Interviewer: The target is a DUF1828 domain-containing protein from Anaerobutyricum hallii, possibly just one domain of it.

Target sequence: MRLEGETVLFTDDGYTLNPLYMTGLQLAPAQKKALDSILRQYGVTLNGNALETKSSIETFAQRKHLFLQAIMRVDAFLSDVCLMT

Starting nanobody, numbered sequentially along its chain: QVQLQESGGGLEQAGDSLRLSCAASGLGFSRYDYGWFRQAPGKEREFVAYINGGGFLKYYTNSVKGRFTISRDNAKNTVYLQMNSLKPEDTAVYYCARLSSGRDGYDEEYYDYWGQGTQVTVSS

Predicted starting complex, target first:
Amino acid sequence: MRLEGETVLFTDDGYTLNPLYMTGLQLAPAQKKALDSILRQYGVTLNGNALETKSSIETFAQRKHLFLQAIMRVDAFLSDVCLMT
Amino acid sequence: QVQLQESGGGLEQAGDSLRLSCAASGLGFSRYDYGWFRQAPGKEREFVAYINGGGFLKYYTNSVKGRFTISRDNAKNTVYLQMNSLKPEDTAVYYCARLSSGRDGYDEEYYDYWGQGTQVTVSS
Repeated sequence: MRLEGETVLFTDDGYTLNPLYMTGLQLAPAQKKALDSILRQYGVTLNGNALETKSSIETFAQRKHLFLQAIMRVDAFLSDVCLMT
Repeated sequence: QVQLQESGGGLEQAGDSLRLSCAASGLGFSRYDYGWFRQAPGKEREFVAYINGGGFLKYYTNSVKGRFTISRDNAKNTVYLQMNSLKPEDTAVYYCARLSSGRDGYDEEYYDYWGQGTQVTVSS
């Protein structure tokens, strides 16, 4: 019988993608694909504009670290998108 | 050093919404992480939600996912818990707490300052 640990949801509540939301910028299809690739690399999903990932208590520190790295990668991606305009 | 005061609790019907506030006194509010915990009658206090100082990293216990939202207003030195779609099992005393620097926020042992709590009662 398994006694699985509790899970937690990490989220930024849309903070990272907020610049796109506030300005109404639309990503081109290739940019959307690149964003999806970044998120998949870190096991992060989108819920609306919110970045999310789940963690067990046992994996908490690892998932927190990966989630913060994903945010930094998305920030860098958005900076590149803005520079191209 | 710092005092935390929760407010906004009350008696609600299932399906209702309620917003809790946690006013923090003292300096440096924006540098600290905060959490909400709750304790139902006859149960141990449990983690509900966490927000970091910058407001861009949050986490929630699974039972409140999609229903509760933690937020903060650094200009007002206040942390909030928006509780939507309330259920009878959300009935508890809700506590606001400040996390000790450099710790993970799911474990109540890492919180060094606590409010006195605000009662939330949800009837079916």

Designer: All structures and binding outcomes here are computed predictions, and none comes from an experiment.

Interviewer: The first design mutates the binder with G55→Q/G102→S, in CDR2 and CDR3 respectively. Neither glycine has a steady target contact. Does this weaken the interaction?

Designer: No, the predicted interaction tightens, and this becomes the working design. Q55 grazes target D12, while S102 makes no lasting contact. Binder N62 now rests against target T7, and binder Y60 loses its hydrogen bond to target D13. These contacts explain little, though replacing glycines may steady the loops.

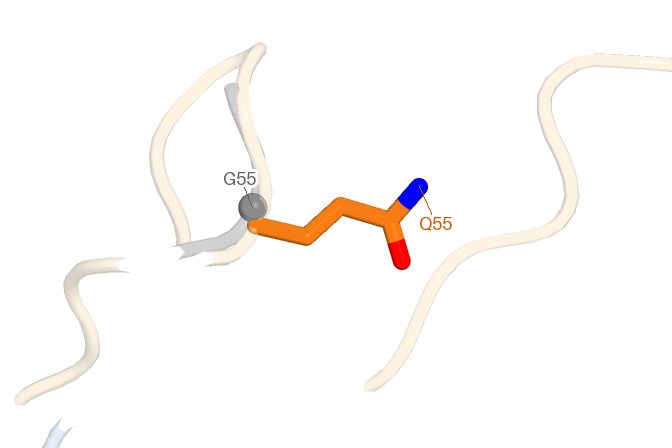
G55→Q, with no target residue near enough to draw; close-ups show old side chains gray, new ones orange and target residues blue. Only one of the repeated predictions is pictured each time, with dashes for its possible hydrogen bonds; the text follows the consensus of the predictions, so the two can differ.

Interviewer: Next is F56→L/Y59→H in CDR2. F56 lies against target Y15 and L68, and Y59 against target F10 and F60. Would this bind better or worse than the working design?

Designer: Much worse, by prediction, with no reliable binding arrangement. Leucine offers less surface and histidine is more polar, so either could weaken the hydrophobic contact.

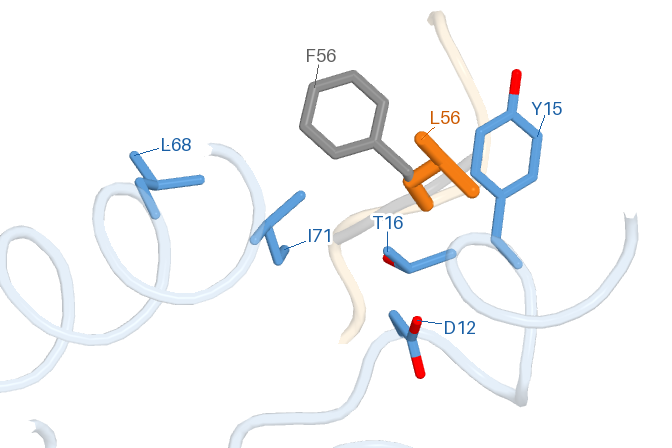
F56→L overlaid on the earlier pose, near target Y15, L68 and I71.

Interviewer: G54→V/F56→Y alters that same phenylalanine and a CDR2 glycine that brushes target Y15. Would it tighten or loosen the grip?

Designer: Loosen it, the prediction says, and the binder's placement becomes uncertain. Valine may restrict a turn that needs glycine, or tyrosine's hydroxyl may sit poorly there.

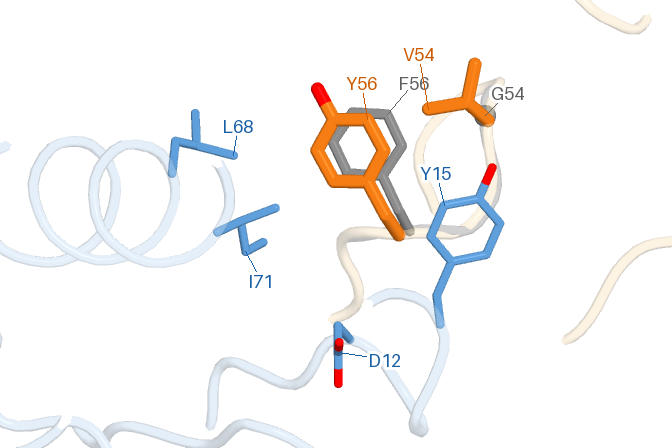
G54→V/F56→Y beside target D12, Y15, L68 and I71.

Interviewer: G54→S/Y106→R pairs that glycine with a CDR3 tyrosine lying against target I57 and F60. Is it a tighter or looser binder?

Designer: Far looser in the prediction, with no convincing complex. Arginine would bring a charge to a hydrophobic patch, though losing the glycine could also matter.

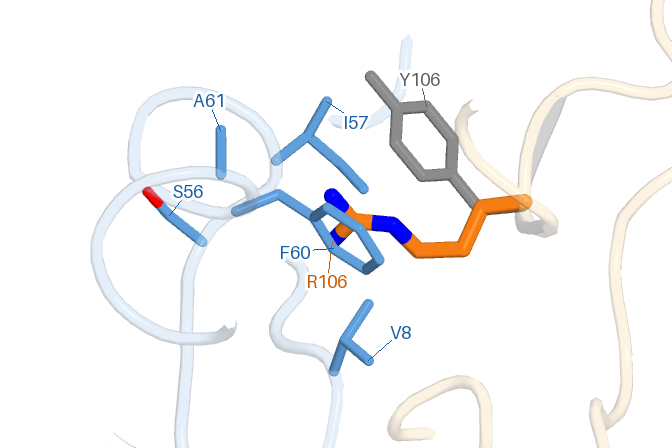
Y106→R overlaid on the earlier pose, near target V8, I57 and F60.

Interviewer: Now L57→M/K58→Y/G105→Q. In CDR2, L57 touches target F67 and L68, while K58 makes a backbone hydrogen bond with target T11 and a salt bridge with target D13. G105, in CDR3, has no steady partner. Does this weaken the interaction?

Designer: Yes, the predicted weakening is large. With no trustworthy structure, I cannot single out a cause. Three larger or differently shaped side chains may fit poorly among their present neighbors.

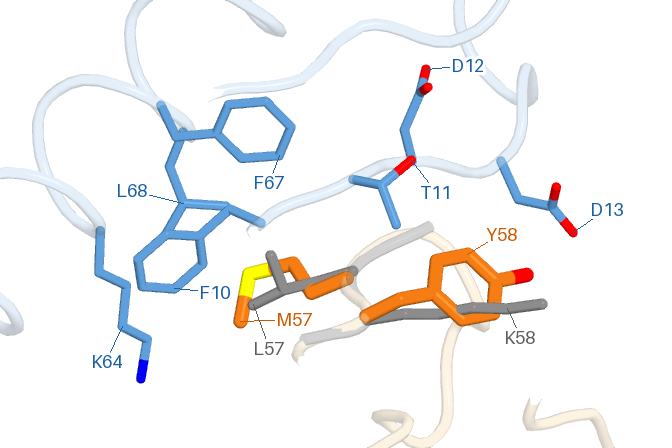
L57→M/K58→Y overlaid on the earlier pose, near target T11, D13, F67 and L68.

Interviewer: In Q55→L/L99→S/E109→Y, the glutamine only grazes target D12, and the two CDR3 residues have no stable target contacts. Better or worse?

Designer: Predicted binding is much worse, and the binder finds no clear position. The contacts don't explain it; these residues may help shape the loops.

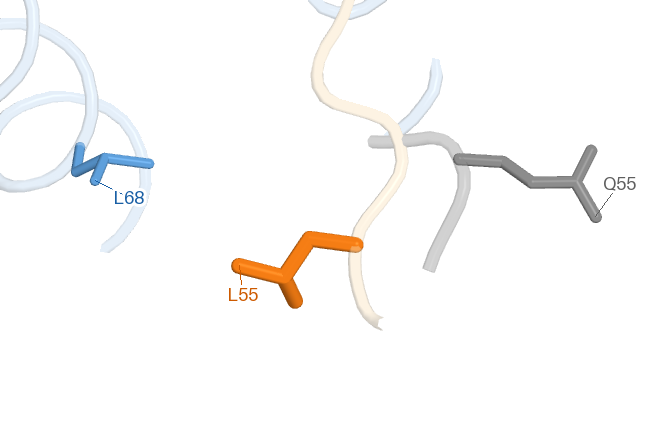
Q55→L overlaid on the earlier pose, with target L68.

Interviewer: F56→G/D104→G removes the ring against target Y15 and L68, plus a CDR3 aspartate that touches target F60 and forms a salt bridge with target K64. What happens to the grip?

Designer: It is predicted to loosen sharply, leaving no dependable complex. Two glycines probably sacrifice contact while making both loops more flexible.

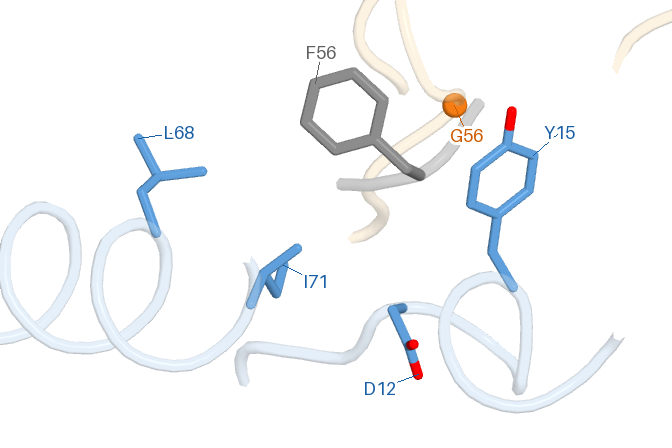
F56→G overlaid on the earlier pose, near target Y15, L68 and I71.

Interviewer: Consider Y59→I/G105→Q/Y106→V. Y59 meets target F10 and F60, Y106 meets target I57 and F60, and G105 has no regular contact. Tighter or looser?

Designer: Tighter, as modelled, so this is the new working design. I59 keeps both target phenylalanines and adds target V8. Q105 lies against target F60 and K64, hydrogen bonding to the lysine, and V106 retains target F60. Binder S102 gains a backbone-mediated hydrogen bond to target K64, while binder L57 leaves target L68. The compact branched residues may fit this hydrophobic patch and make room for glutamine, but no mutation earns credit alone.

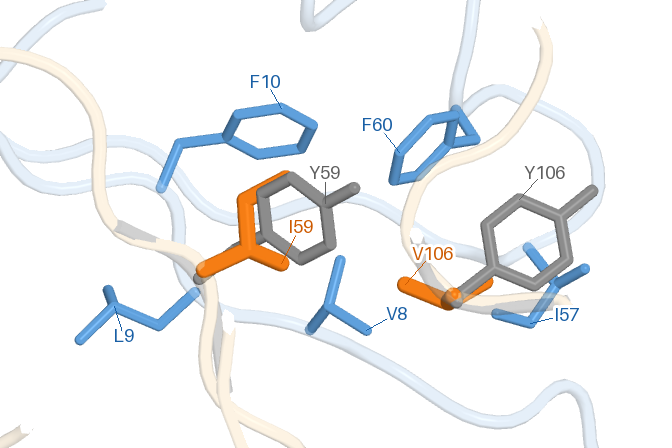
Y59→I/Y106→V beside target V8, F10, I57 and F60.

Interviewer: On that background comes G54→N/F56→Y. G54 skims target Y15, and F56 sits against target Y15 and L68. Does the interaction weaken?

Designer: Yes, greatly, in the prediction. N54 has no steady contact, and Y56 keeps target Y15 but trades L68 for T16 and I71. Binder L57 regains target L68, while binder K65 and Q105 stop nestling against target K54 and K64, respectively. The binder may shift unfavorably, through either mutation.

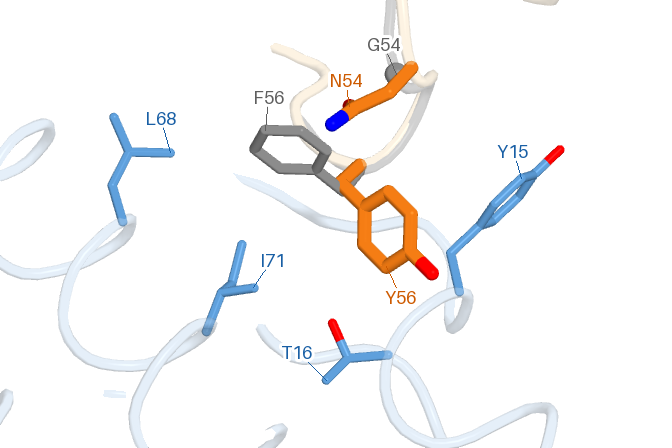
G54→N/F56→Y beside target Y15, T16, L68 and I71.

Interviewer: Q55→G/V106→Y restores two starting residues. Q55 now lightly touches target D12 and Y15, and V106 contacts target F60. Would it bind better or worse?

Designer: Much worse, computationally, with no credible placement. Tyrosine may crowd the binder's new Q105, or glycine may leave CDR2 too mobile.

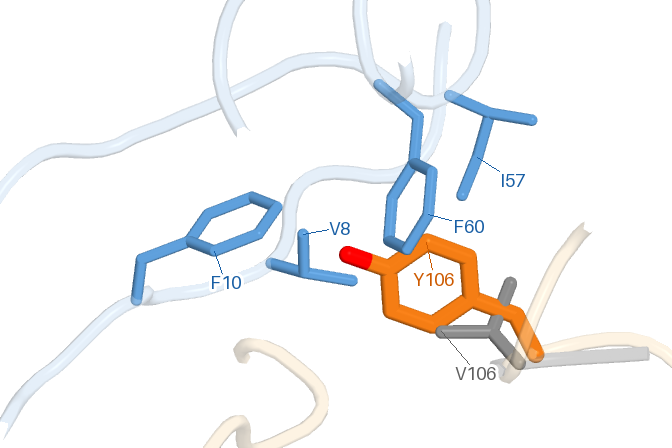
V106→Y overlaid on the earlier pose, near target V8, F10, I57 and F60.

Interviewer: Q55→G/I59→Y combines the same reversal at 55 with replacing the isoleucine against target V8, F10 and F60. Would that tighten or loosen the grip?

Designer: The modelled grip loosens greatly, and no arrangement is convincing. Tyrosine may no longer fit beside the altered CDR3. Both reversal designs lose Q55, however, so that could be the shared cause.

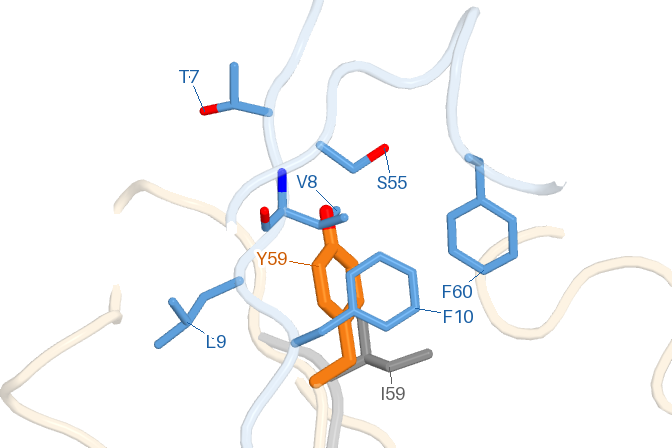
I59→Y overlaid on the earlier pose, near target V8, F10 and F60.

Interviewer: With L57→I/S102→G, the leucine currently touches target F67, and the serine has its backbone-mediated bond to target K64. Is this tighter or looser than the working design?

Designer: Looser, by prediction. I57 contacts target L68 instead of F67, G102 merely brushes target K64, and binder K65 slips off target K54. The lost hydrogen bond could be responsible, as could isoleucine's branching close to the backbone.

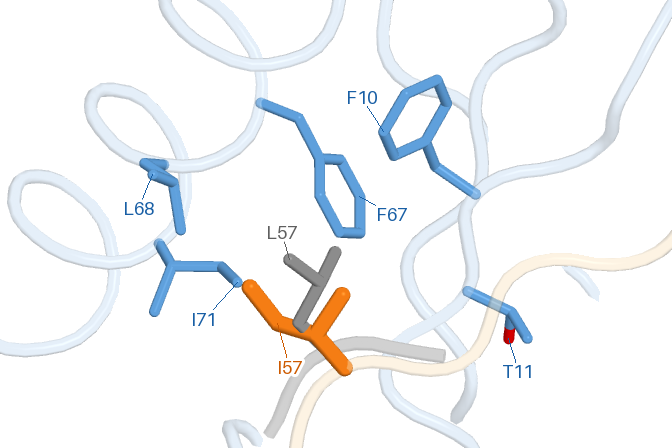
L57→I beside target F10, F67, L68 and I71.

Interviewer: F56→N/Q105→K replaces the ring on target Y15 and L68, and the glutamine that touches target F60 and hydrogen bonds to target K64. Does it weaken the interaction?

Designer: Yes, severely in the model, which leaves the docking unresolved. Asparagine is a poor substitute for a hydrophobic ring, and the new lysine may repel target K64.

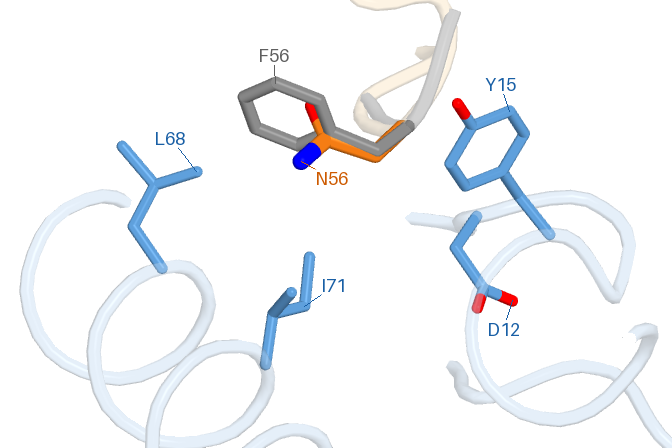
F56→N beside target Y15, L68 and I71.

Interviewer: Q105→Y/V106→A changes both neighbors on target F60, including the glutamine bonded to target K64. Better or worse?

Designer: It is expected to bind far worse, with no reliable structure emerging. Tyrosine may be unable to reproduce the amide's bond, and alanine would cover less of the target's ring.

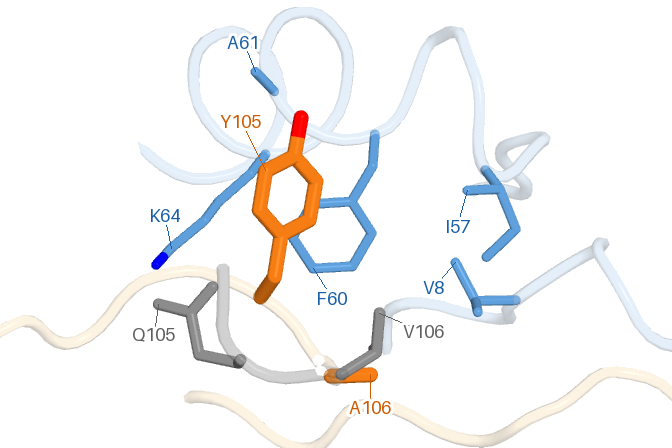
Q105→Y/V106→A beside target I57, F60 and K64.

Interviewer: In L57→G/D104→G, the leucine rests on target F67, while the aspartate now only skims target F60. How does the grip respond?

Designer: It loosens markedly in the prediction, and the binder has no well-defined position. Removing leucine probably leaves a hydrophobic gap, and both glycines could unsettle the loops.

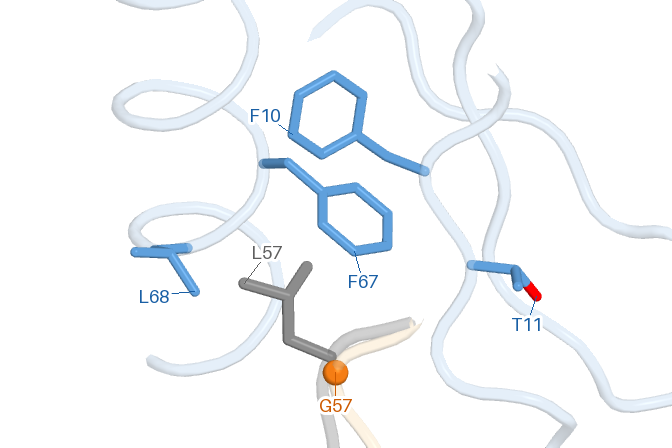
L57→G overlaid on the earlier pose, near target F10, F67 and L68.

Interviewer: F56→N/Q105→G again removes the ring from target Y15 and L68, this time also stripping the side chain that meets target F60 and K64. Tighter or looser?

Designer: Much looser, as computed. N56 touches target Y15 and I71, and G105 just grazes target F60. Binder L57 gains target F10, K64 and L68, but binder N62 loses its backbone bond to target T7, and binder K65 leaves target K54. Leucine's gains apparently cannot offset the missing ring and hydrogen bonds.

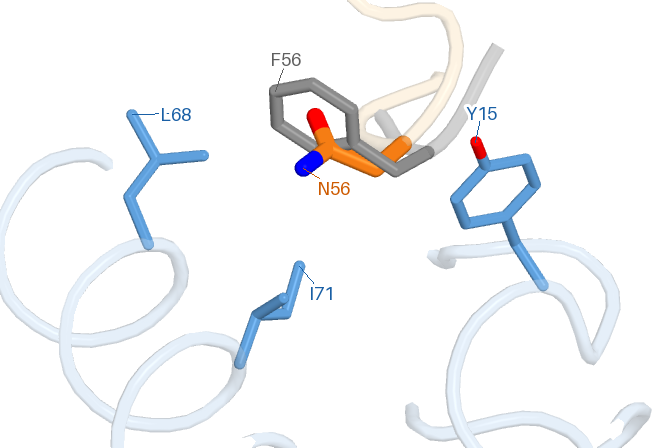
F56→N beside target Y15, L68 and I71.

Interviewer: Now take L57→M/K58→Y. L57 touches target F67, and K58 has its backbone bond to target T11 and salt bridge to target D13. Does this weaken the interaction?

Designer: No, the predicted interaction tightens greatly, and both mutations are kept. M57 reaches target F10, K64, F67 and L68. Y58 preserves the backbone bond and lies along target T11, D12 and D13. Binder Q105 keeps its hydrogen bond to target K64 but loses its other close contacts, and binder K65 eases off target K54. Flexible methionine and broad tyrosine plausibly cover enough surface to outweigh the salt bridge.

This pair fared badly alongside G105→Q earlier, when the binder still had Y59 and Y106. Its benefit therefore seems to depend on I59, V106 or both.

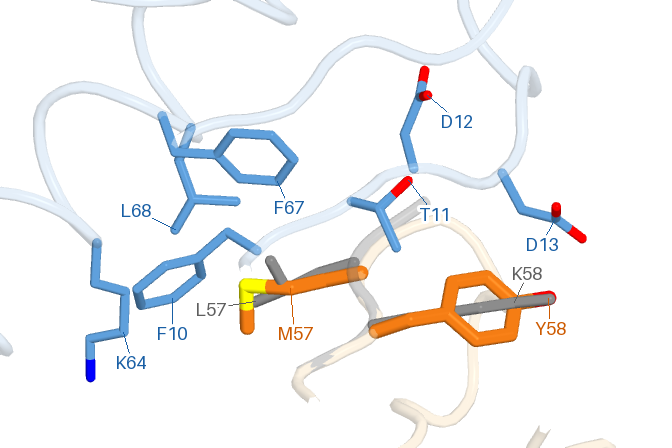
L57→M/K58→Y beside target F10, T11, D12, D13, K64, F67 and L68.

Interviewer: Which design is best overall?

Designer: That last one, predicted to bind far better than the start, with a confidently modelled interface. It carries G55→Q/L57→M/K58→Y/Y59→I/G102→S/G105→Q/Y106→V.

Final sequence: QVQLQESGGGLEQAGDSLRLSCAASGLGFSRYDYGWFRQAPGKEREFVAYINGGQFMYIYTNSVKGRFTISRDNAKNTVYLQMNSLKPEDTAVYYCARLSSSRDQVDEEYYDYWGQGTQVTVSS

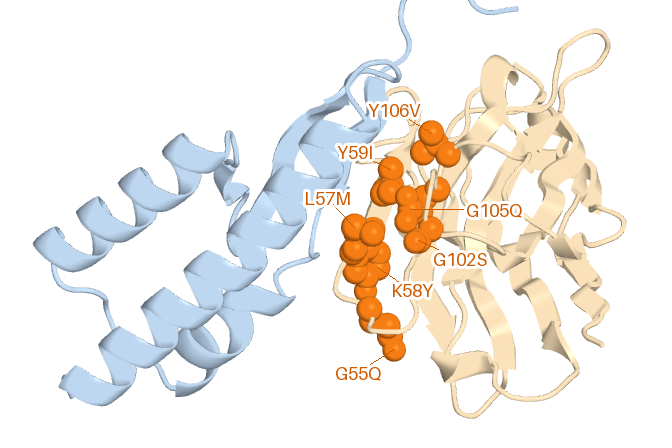
The final complex, with the target pale blue, the binder pale orange and side chains differing from the start as orange spheres.

Interviewer: What does this target want from a binder?

Designer: The predictions favor backbone pairing along a target strand: binder Y58 with target T11, and framework residues Y60 and N62 with target L9 and T7. Beside that, they favor hydrophobic side chains of the appropriate shape. Binder F56 supplies a ring for target Y15, and M57 a flexible chain reaching target F10, F67 and L68. Compact, branched I59 and V106 meet target F60, with I59 also covering V8 and F10. An aromatic at binder 58 suits the target's T11 to D13 stretch, while binder S102 and Q105 provide uncharged hydrogen bonding partners for target K64.

They disfavor replacing binder G54 or F56, introducing glycine at 55, 56, 57 or 102, or at 104 or 105, placing positive charges at 105 or 106, and restoring tyrosine at 59 or 106 once Q105 is present. Every design changes several residues, so these preferences apply most securely to the combinations tried.